Q: The target is a bacterial DUF5615 domain-containing protein: MKFLIDAQLPVRLANFLRSLNYDTIHTRDLPEQNATSDIEINAISIQQNRILITKDYDFVNSFVTVQQPYKLLLITTGNISNSELEKLFASNFPYIVELFQQHSYIEMSREVLIVHQ

The starting binder is a nanobody: EVQLVESGGGLVQPGGSLRLSCAASGRVSISVISAWYRQAPGKGRELVAGISLLSETEYADSVKGRFTISRDNAKNTLYLQMNSLRPEDTAVYYCAAANELRPYGNPFDPEYMEYWGQGTLVTVSS

Modelled complex:
Amino acid sequence: MKFLIDAQLPVRLANFLRSLNYDTIHTRDLPEQNATSDIEINAISIQQNRILITKDYDFVNSFVTVQQPYKLLLITTGNISNSELEKLFASNFPYIVELFQQHSYIEMSREVLIVHQ
Amino acid sequence: EVQLVESGGGLVQPGGSLRLSCAASGRVSISVISAWYRQAPGKGRELVAGISLLSETEYADSVKGRFTISRDNAKNTLYLQMNSLRPEDTAVYYCAAANELRPYGNPFDPEYMEYWGQGTLVTVSS
């Protein structure tokens, strides 16, 4: 299971997922870094079978309409510290992994995981 | 429109068996959190059996060893195998599900169930 993390989320989240033995890239790892376009992010997600982790609702629209990215984890926690975000990922990650076995669009808030598709 | 449809209820003699089915459709998934509840006349609705995302099951004490919850995620269908039925099992049986998973608390709290079926009547009588 492979991940791609959008520029709006911290690079240390990518390091955290790598520490859990998941192949993870952050857009900061790409040639255009923070300027990487949504089109390029979607292309990488599909070509490499990477679940996109993002706060950006534009990816929800493209997922629903044209099936891009490959799979989507939408983060709706609002303003949250990097430490609290990592705690949420740590506690929710077994469920997130299980959900992506059967689902393609999951939302994570502070309180719940929501299956959309 | 109804997104959970129960079937398989009916009249059965004590000691008999029934298998209930609950077909989910539309945006409803039985794979996240789903459960069977029942309500006898004049009583509150009670949990019969629940199954979580990680396939952990919970049963009411009154049905342990007699009832088995299961599901087929590919068919989006929840099942309840009811064996050794008793008159006390007479109730309307409801399927419930949620697409929202709350990692903390009671996963089968009926307050957190987003979708409910219409119910199927099970009558255990001579």

Where do they meet?

A: The site spans a target helix bearing Y95, E98 and L99, and a target strand running from V112 to V115. Binder CDR2 lies against the helix, while CDR3 pairs with the strand through backbone hydrogen bonds. Numbering is sequential along each chain and follows no antibody scheme. All structures and binding effects here are computed predictions, not experimental findings.

Q: Binder S31, in CDR1, hydrogen-bonds to target H103. Does binding get worse or better with S31Y?

A: Much worse, the prediction says. The variant has no reliable placement on the target, so contacts cannot explain why. The starting design remains the incumbent, the best so far.

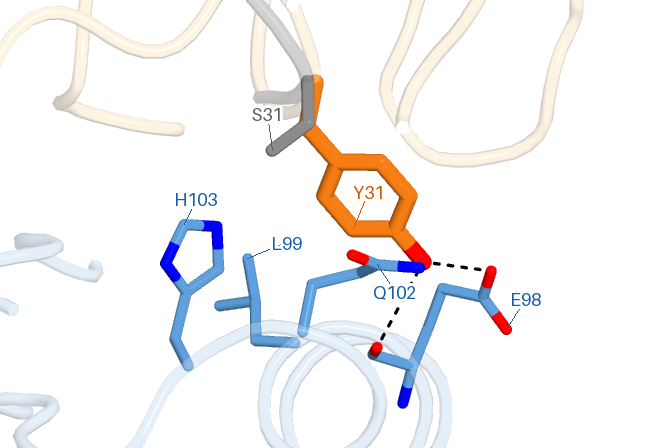
S31Y is shown with the old side chain gray, the new one orange, and target E98, L99, Q102 and H103 blue. The close-ups each come from a single predicted structure, whose polar contacts are dashed; a bond that most other predictions lack is treated as absent in the text.

Q: In CDR2, L54 rests against target Y95 and E98. Does L54V strengthen binding?

A: No, predicted binding gets weaker, so leucine stays. Valine keeps no consistent contact with the target, probably because it is too short to reach the helix.

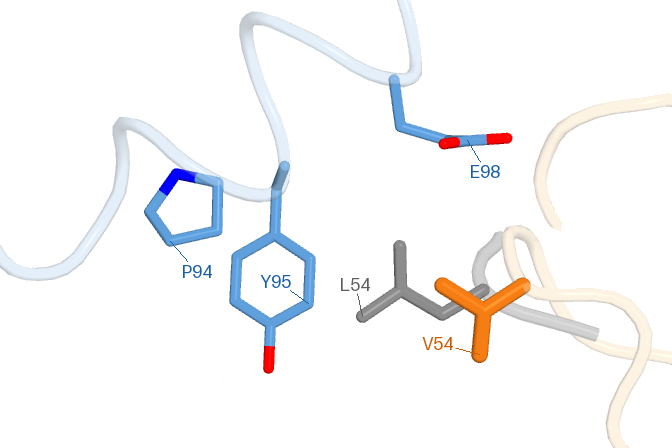
L54V is shown beside target P94, Y95 and E98.

Q: In CDR3, P103 grazes target N92, Y95 and E111, and binder Y104 brushes target S91. Tell me whether P103L with Y104N binds better or worse than the incumbent.

A: Better, as modelled, and both substitutions carry forward. Binder L103 nestles against target N92, E111, V112 and L113, forming a backbone hydrogen bond with E111. Binder N104 only skims target R110 and E111, while binder L54 gains contact with target P94. Unlike proline, leucine has a backbone NH to donate, which plausibly extends the strand pairing, though neither substitution is tested alone.

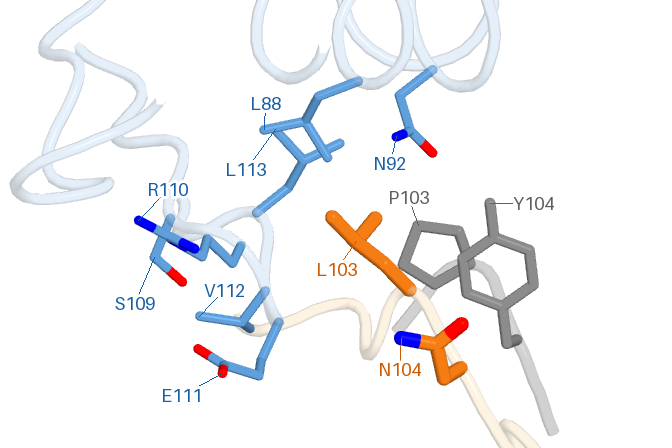
P103L and Y104N are shown with target N92 and R110 through L113.

Q: Binder S31 now lightly touches target Q102 and H103, and N99 in CDR3 pairs with the backbone of target V115. Does S31Y with N99I reduce the binder's hold?

A: Yes, the predicted hold is greatly reduced, and both are dropped. Binder Y31 hydrogen-bonds to target E98 and meets target Q102, while binder I99 keeps the pairing. Binder E56 and N104 even gain hydrogen bonds, to target Y95 and the target R110 backbone respectively. These contacts don't explain the loss.

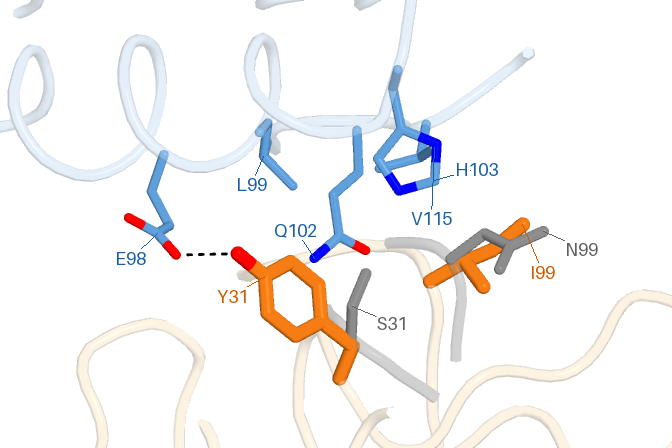
S31Y and N99I are shown with target E98, Q102, H103 and V115.

Q: Binder N99 pairs with target V115, and binder N104 skims target R110 and E111. Is binding worse or better with N99I and N104D?

A: Far worse, by prediction, so the incumbent stands. The pairing survives, but binder D104 presses against target E111, where like charges may repel. N99I appears in both this variant and the previous one, so it is also suspect.

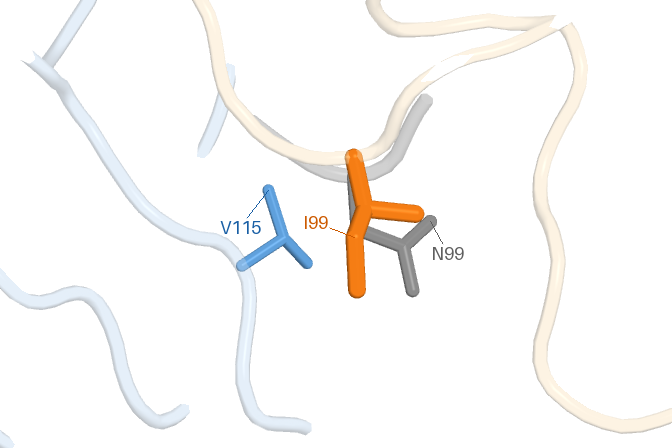
N99I is shown next to target V115.

Q: In CDR3, E100 lies across target V112 and I114, while binder R102 grazes target E111 and V112. Does E100Y with R102L strengthen binding?

A: No, computed binding stays about the same, and neither is kept. Both new side chains touch what the old ones do, suggesting that extra hydrophobicity here adds little.

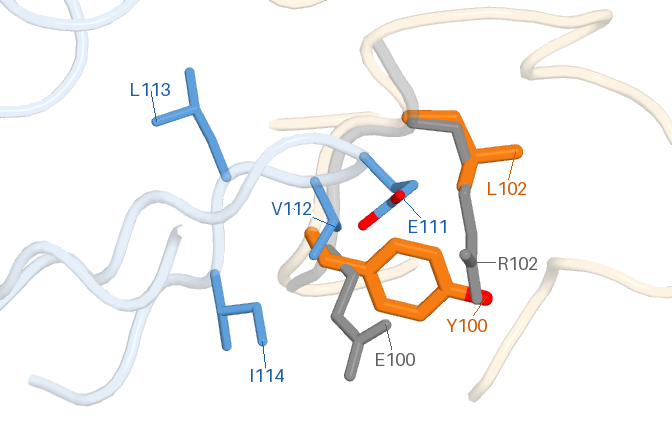
E100Y and R102L are shown along target E111 through I114.

Q: V32, in CDR1, sits against target V115. Does V32F leave binding better or worse than the incumbent's?

A: Worse, in the prediction, so valine stays. Binder F32 reaches target Y95, L99, L113 and V115, and binder S52 and E56 gain hydrogen bonds to target Y95. However, binder L103 loses its packing against target L113. The ring may be too bulky to fit without shifting its neighbours.

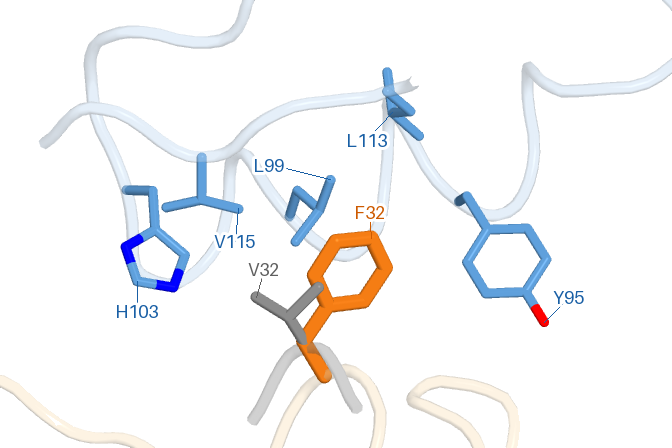
V32F is shown among target Y95, L99, L113 and V115.

Q: L53, in CDR2, contacts target Y95, E98 and L99, and binder L103 meets target N92 and E111 through L113. Does L53Y with L103I loosen the hold?

A: Yes, the expected hold is much reduced, and both are discarded. No dependable bound arrangement emerges. Tyrosine might crowd the helix, or isoleucine's branching might fit poorly beside the strand, but the effects cannot be separated.

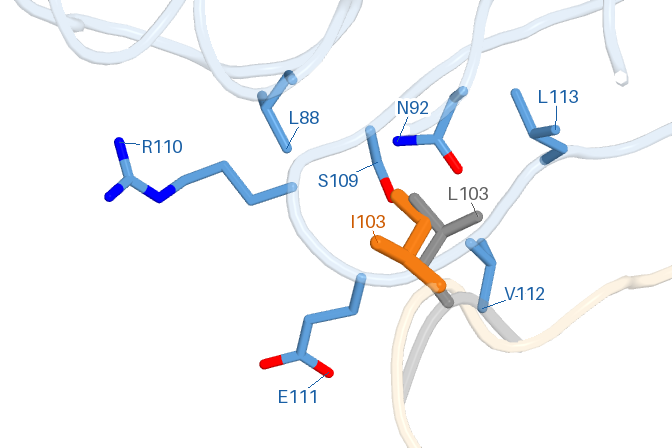
L103I is shown with target N92, E111, V112 and L113.

Q: L101, in CDR3, leans on target Y95 and L113 and pairs with the latter's backbone. Does binding get worse or better with L101E?

A: Much worse, as computed, so leucine remains. The variant cannot be placed with confidence. A likely reason is the cost of burying a charge against a hydrophobic patch.

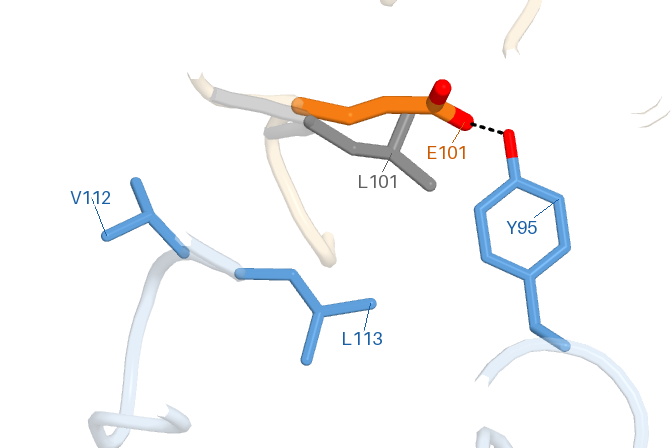
L101E is shown beside target Y95, V112 and L113.

Q: Back at binder V32, which touches target V115, does V32L strengthen binding?

A: No, modelled binding is about unchanged, and the incumbent stays. Leucine contacts target L99 instead. Binder E56 gains a hydrogen bond to target Y95, while binder L103 loses its packing against target L113, so gains and losses may cancel.

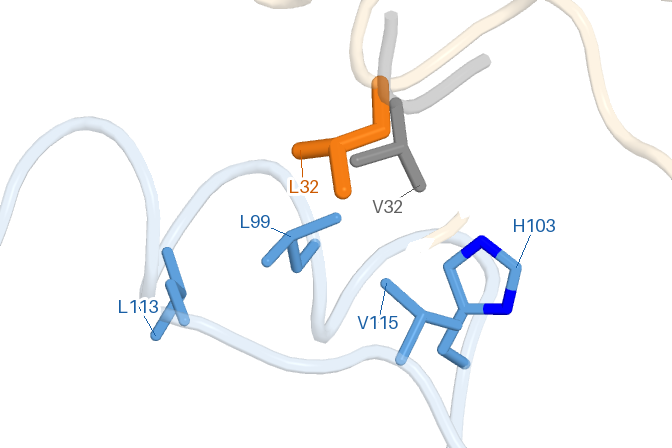
V32L is shown with target L99, L113 and V115.

Q: Binder S31 brushes target Q102 and H103, and binder E100 covers target V112 and I114. Tell me whether S31G with E100R binds better or worse than the incumbent.

A: Better, by prediction, and this becomes the incumbent. Binder G31 makes no lasting target contact, and binder R100 covers the same target residues, so contacts don't explain the gain. Arginine may suit a site with acidic residues, or glycine may relax CDR1, but neither is isolated.

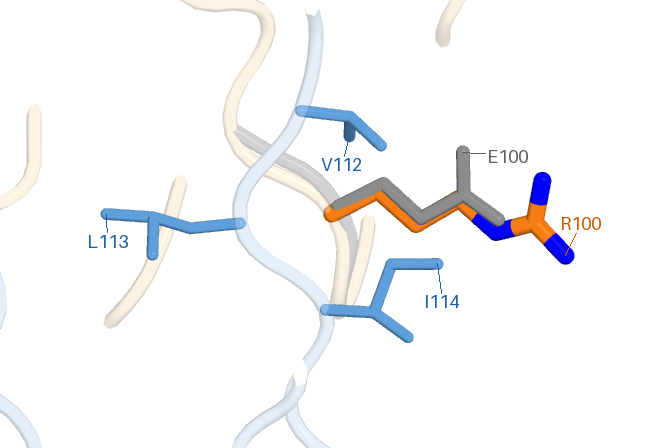
E100R is shown against target V112, L113 and I114.

Q: Binder V32 meets target V115, and binder L54 spans target P94, Y95 and E98. Does V32D with L54I reduce the hold?

A: Yes, the modelled hold falls sharply, and neither is kept. Binder D32 trades its hydrophobic contact for a hydrogen bond to target H103, and binder I54 retains only target Y95. The lost packing probably outweighs both that bond and a new one from binder N104 to the target R110 backbone.

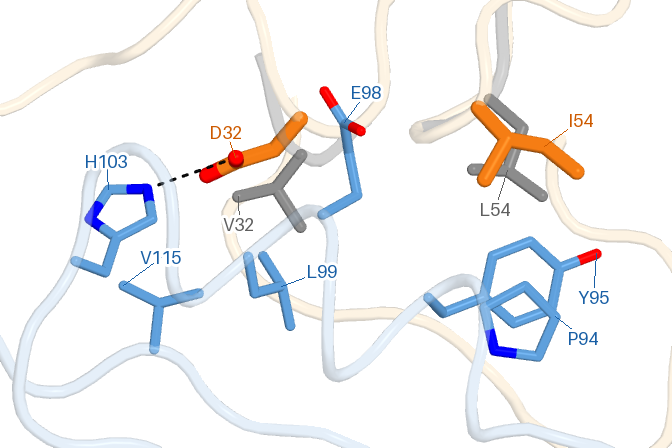
L54I and V32D are shown with target P94, Y95, E98, H103 and V115.

Q: With binder V32 still against target V115, is binding worse or better with V32I?

A: Most likely neither, the prediction suggests, so valine stays. Isoleucine keeps the same contact, and its extra carbon apparently adds little.

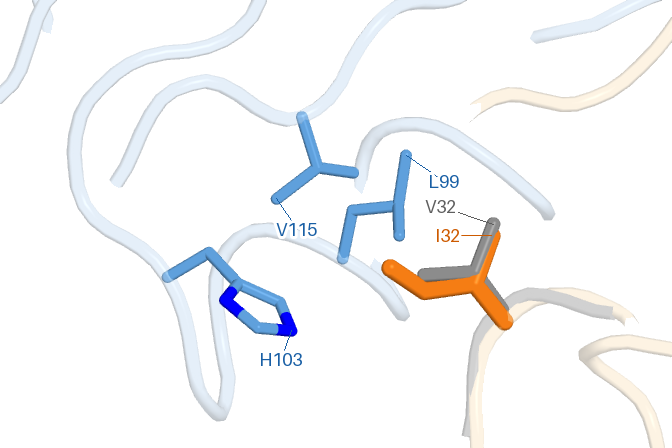
V32I is shown near target L99, H103 and V115.

Q: Binder V32 touches target V115, and binder R102 skims target E111 and V112. Does V32T with R102M strengthen binding?

A: No, binding is predicted to weaken, and the incumbent holds. Binder M102 settles against target V112, but binder T32 only grazes target L99 and V115. Threonine's hydroxyl may be unwelcome on that nonpolar surface, although methionine could share the blame.

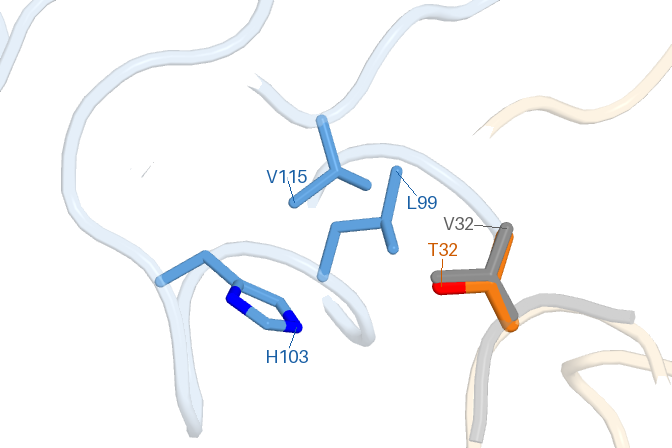
V32T is shown near target L99, H103 and V115.

Q: Binder L53 rests on target Y95, E98 and L99. Does L53P leave binding better or worse than the incumbent's?

A: Better, as computed, and proline carries forward. It keeps target Y95 and L99 while giving up E98, and binder E56 now both lies against target Y95 and hydrogen-bonds to it. Proline's rigid ring may hold CDR2 in a shape that suits the helix.

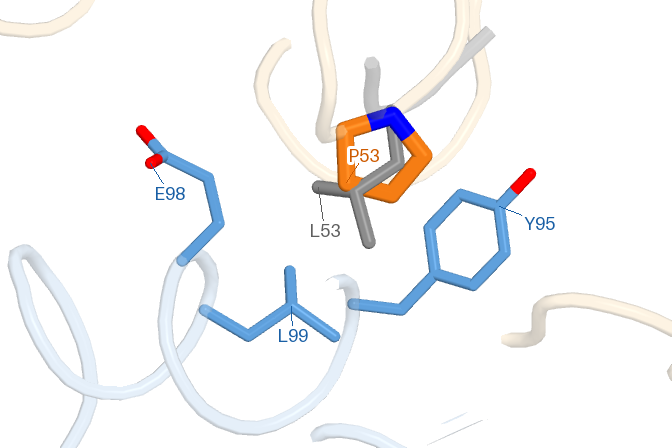
L53P is shown with target Y95, E98 and L99.

Q: Binder L54 spans target P94, Y95 and E98, and binder N99 pairs with target V115. Does L54F with N99D reduce the hold?

A: Yes, the predicted hold is far weaker, so both are dropped. Binder F54 keeps target P94 and Y95 but loses E98, while binder D99 preserves the pairing. The ring's shape or the added negative charge could be responsible.

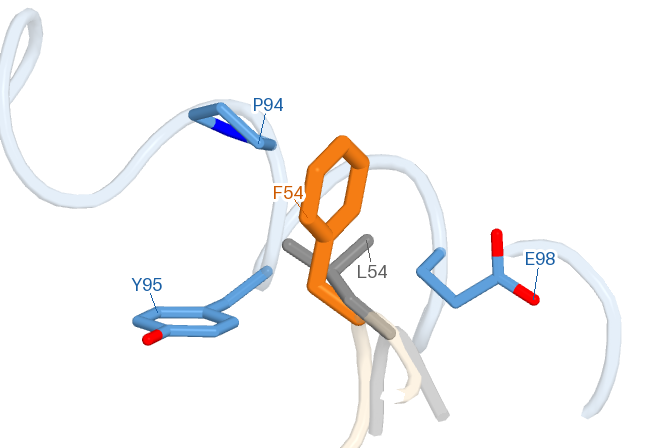
L54F is shown beside target P94, Y95 and E98.

Q: Binder V32 contacts target V115, and binder L101 contacts target Y95 and L113. Does binding get worse or better with V32F and L101W?

A: Much worse, as modelled, and the incumbent stays. Binder F32 touches target L99 and V115. Binder W101 keeps target Y95 and the backbone bond, but loses its packing against target L113. Binder P53 and E56 also stop resting on target Y95, and binder L54 leaves target P94, as though the large rings push CDR2 away.

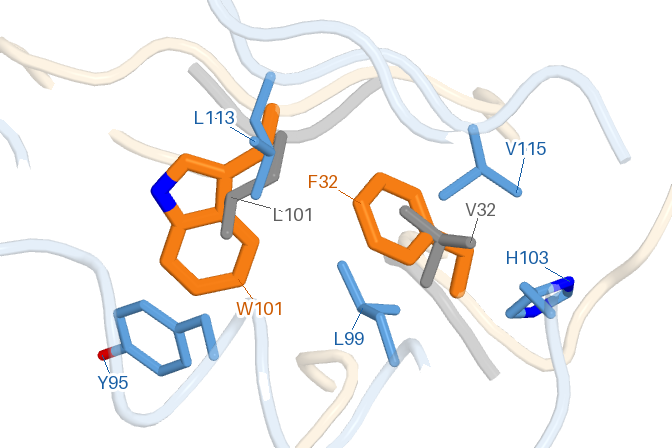
L101W and V32F are shown among target Y95, L99, L113 and V115.

Q: Which design comes out best overall?

A: The one carrying S31G, L53P, E100R, P103L and Y104N. It is predicted to bind far better than the start, with a confidently modelled interface.

Its sequence is: EVQLVESGGGLVQPGGSLRLSCAASGRVSIGVISAWYRQAPGKGRELVAGISPLSETEYADSVKGRFTISRDNAKNTLYLQMNSLRPEDTAVYYCAAANRLRLNGNPFDPEYMEYWGQGTLVTVSS

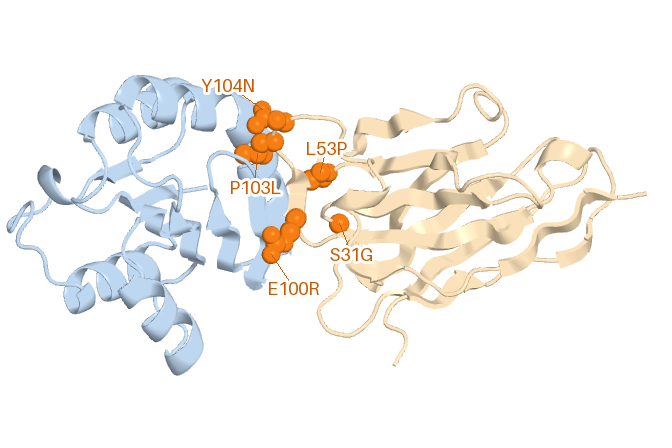
The final complex is shown with the target pale blue, the binder pale orange and side chains that differ from the start as orange spheres.

Q: What does this target want from a binder?

A: Along the target strand, the predictions favor backbone pairing through binder positions 99, 101 and 103, with leucines at 101 and 103 covering the nonpolar surface. Asparagine is the safer choice at binder position 99. Binder G31, R100, L103 and N104 all belong to favored variants, though each arrives with a partner substitution.

Against the target helix, they favor a compact proline at binder position 53 and leucine's reach at 54, with binder E56 hydrogen-bonding to target Y95. Binder position 32 suits an aliphatic side chain, whether valine, isoleucine or leucine.

In the binder, they disfavor tyrosine at 31, phenylalanine at 32, valine at 54 and glutamate at 101. Paired substitutions also cast doubt on polar residues at 32, acids at 99 or 104, and large rings at 53, 54 or 101. Overall, the predictions favor a close fit that preserves existing packing over bulk that merely adds contacts.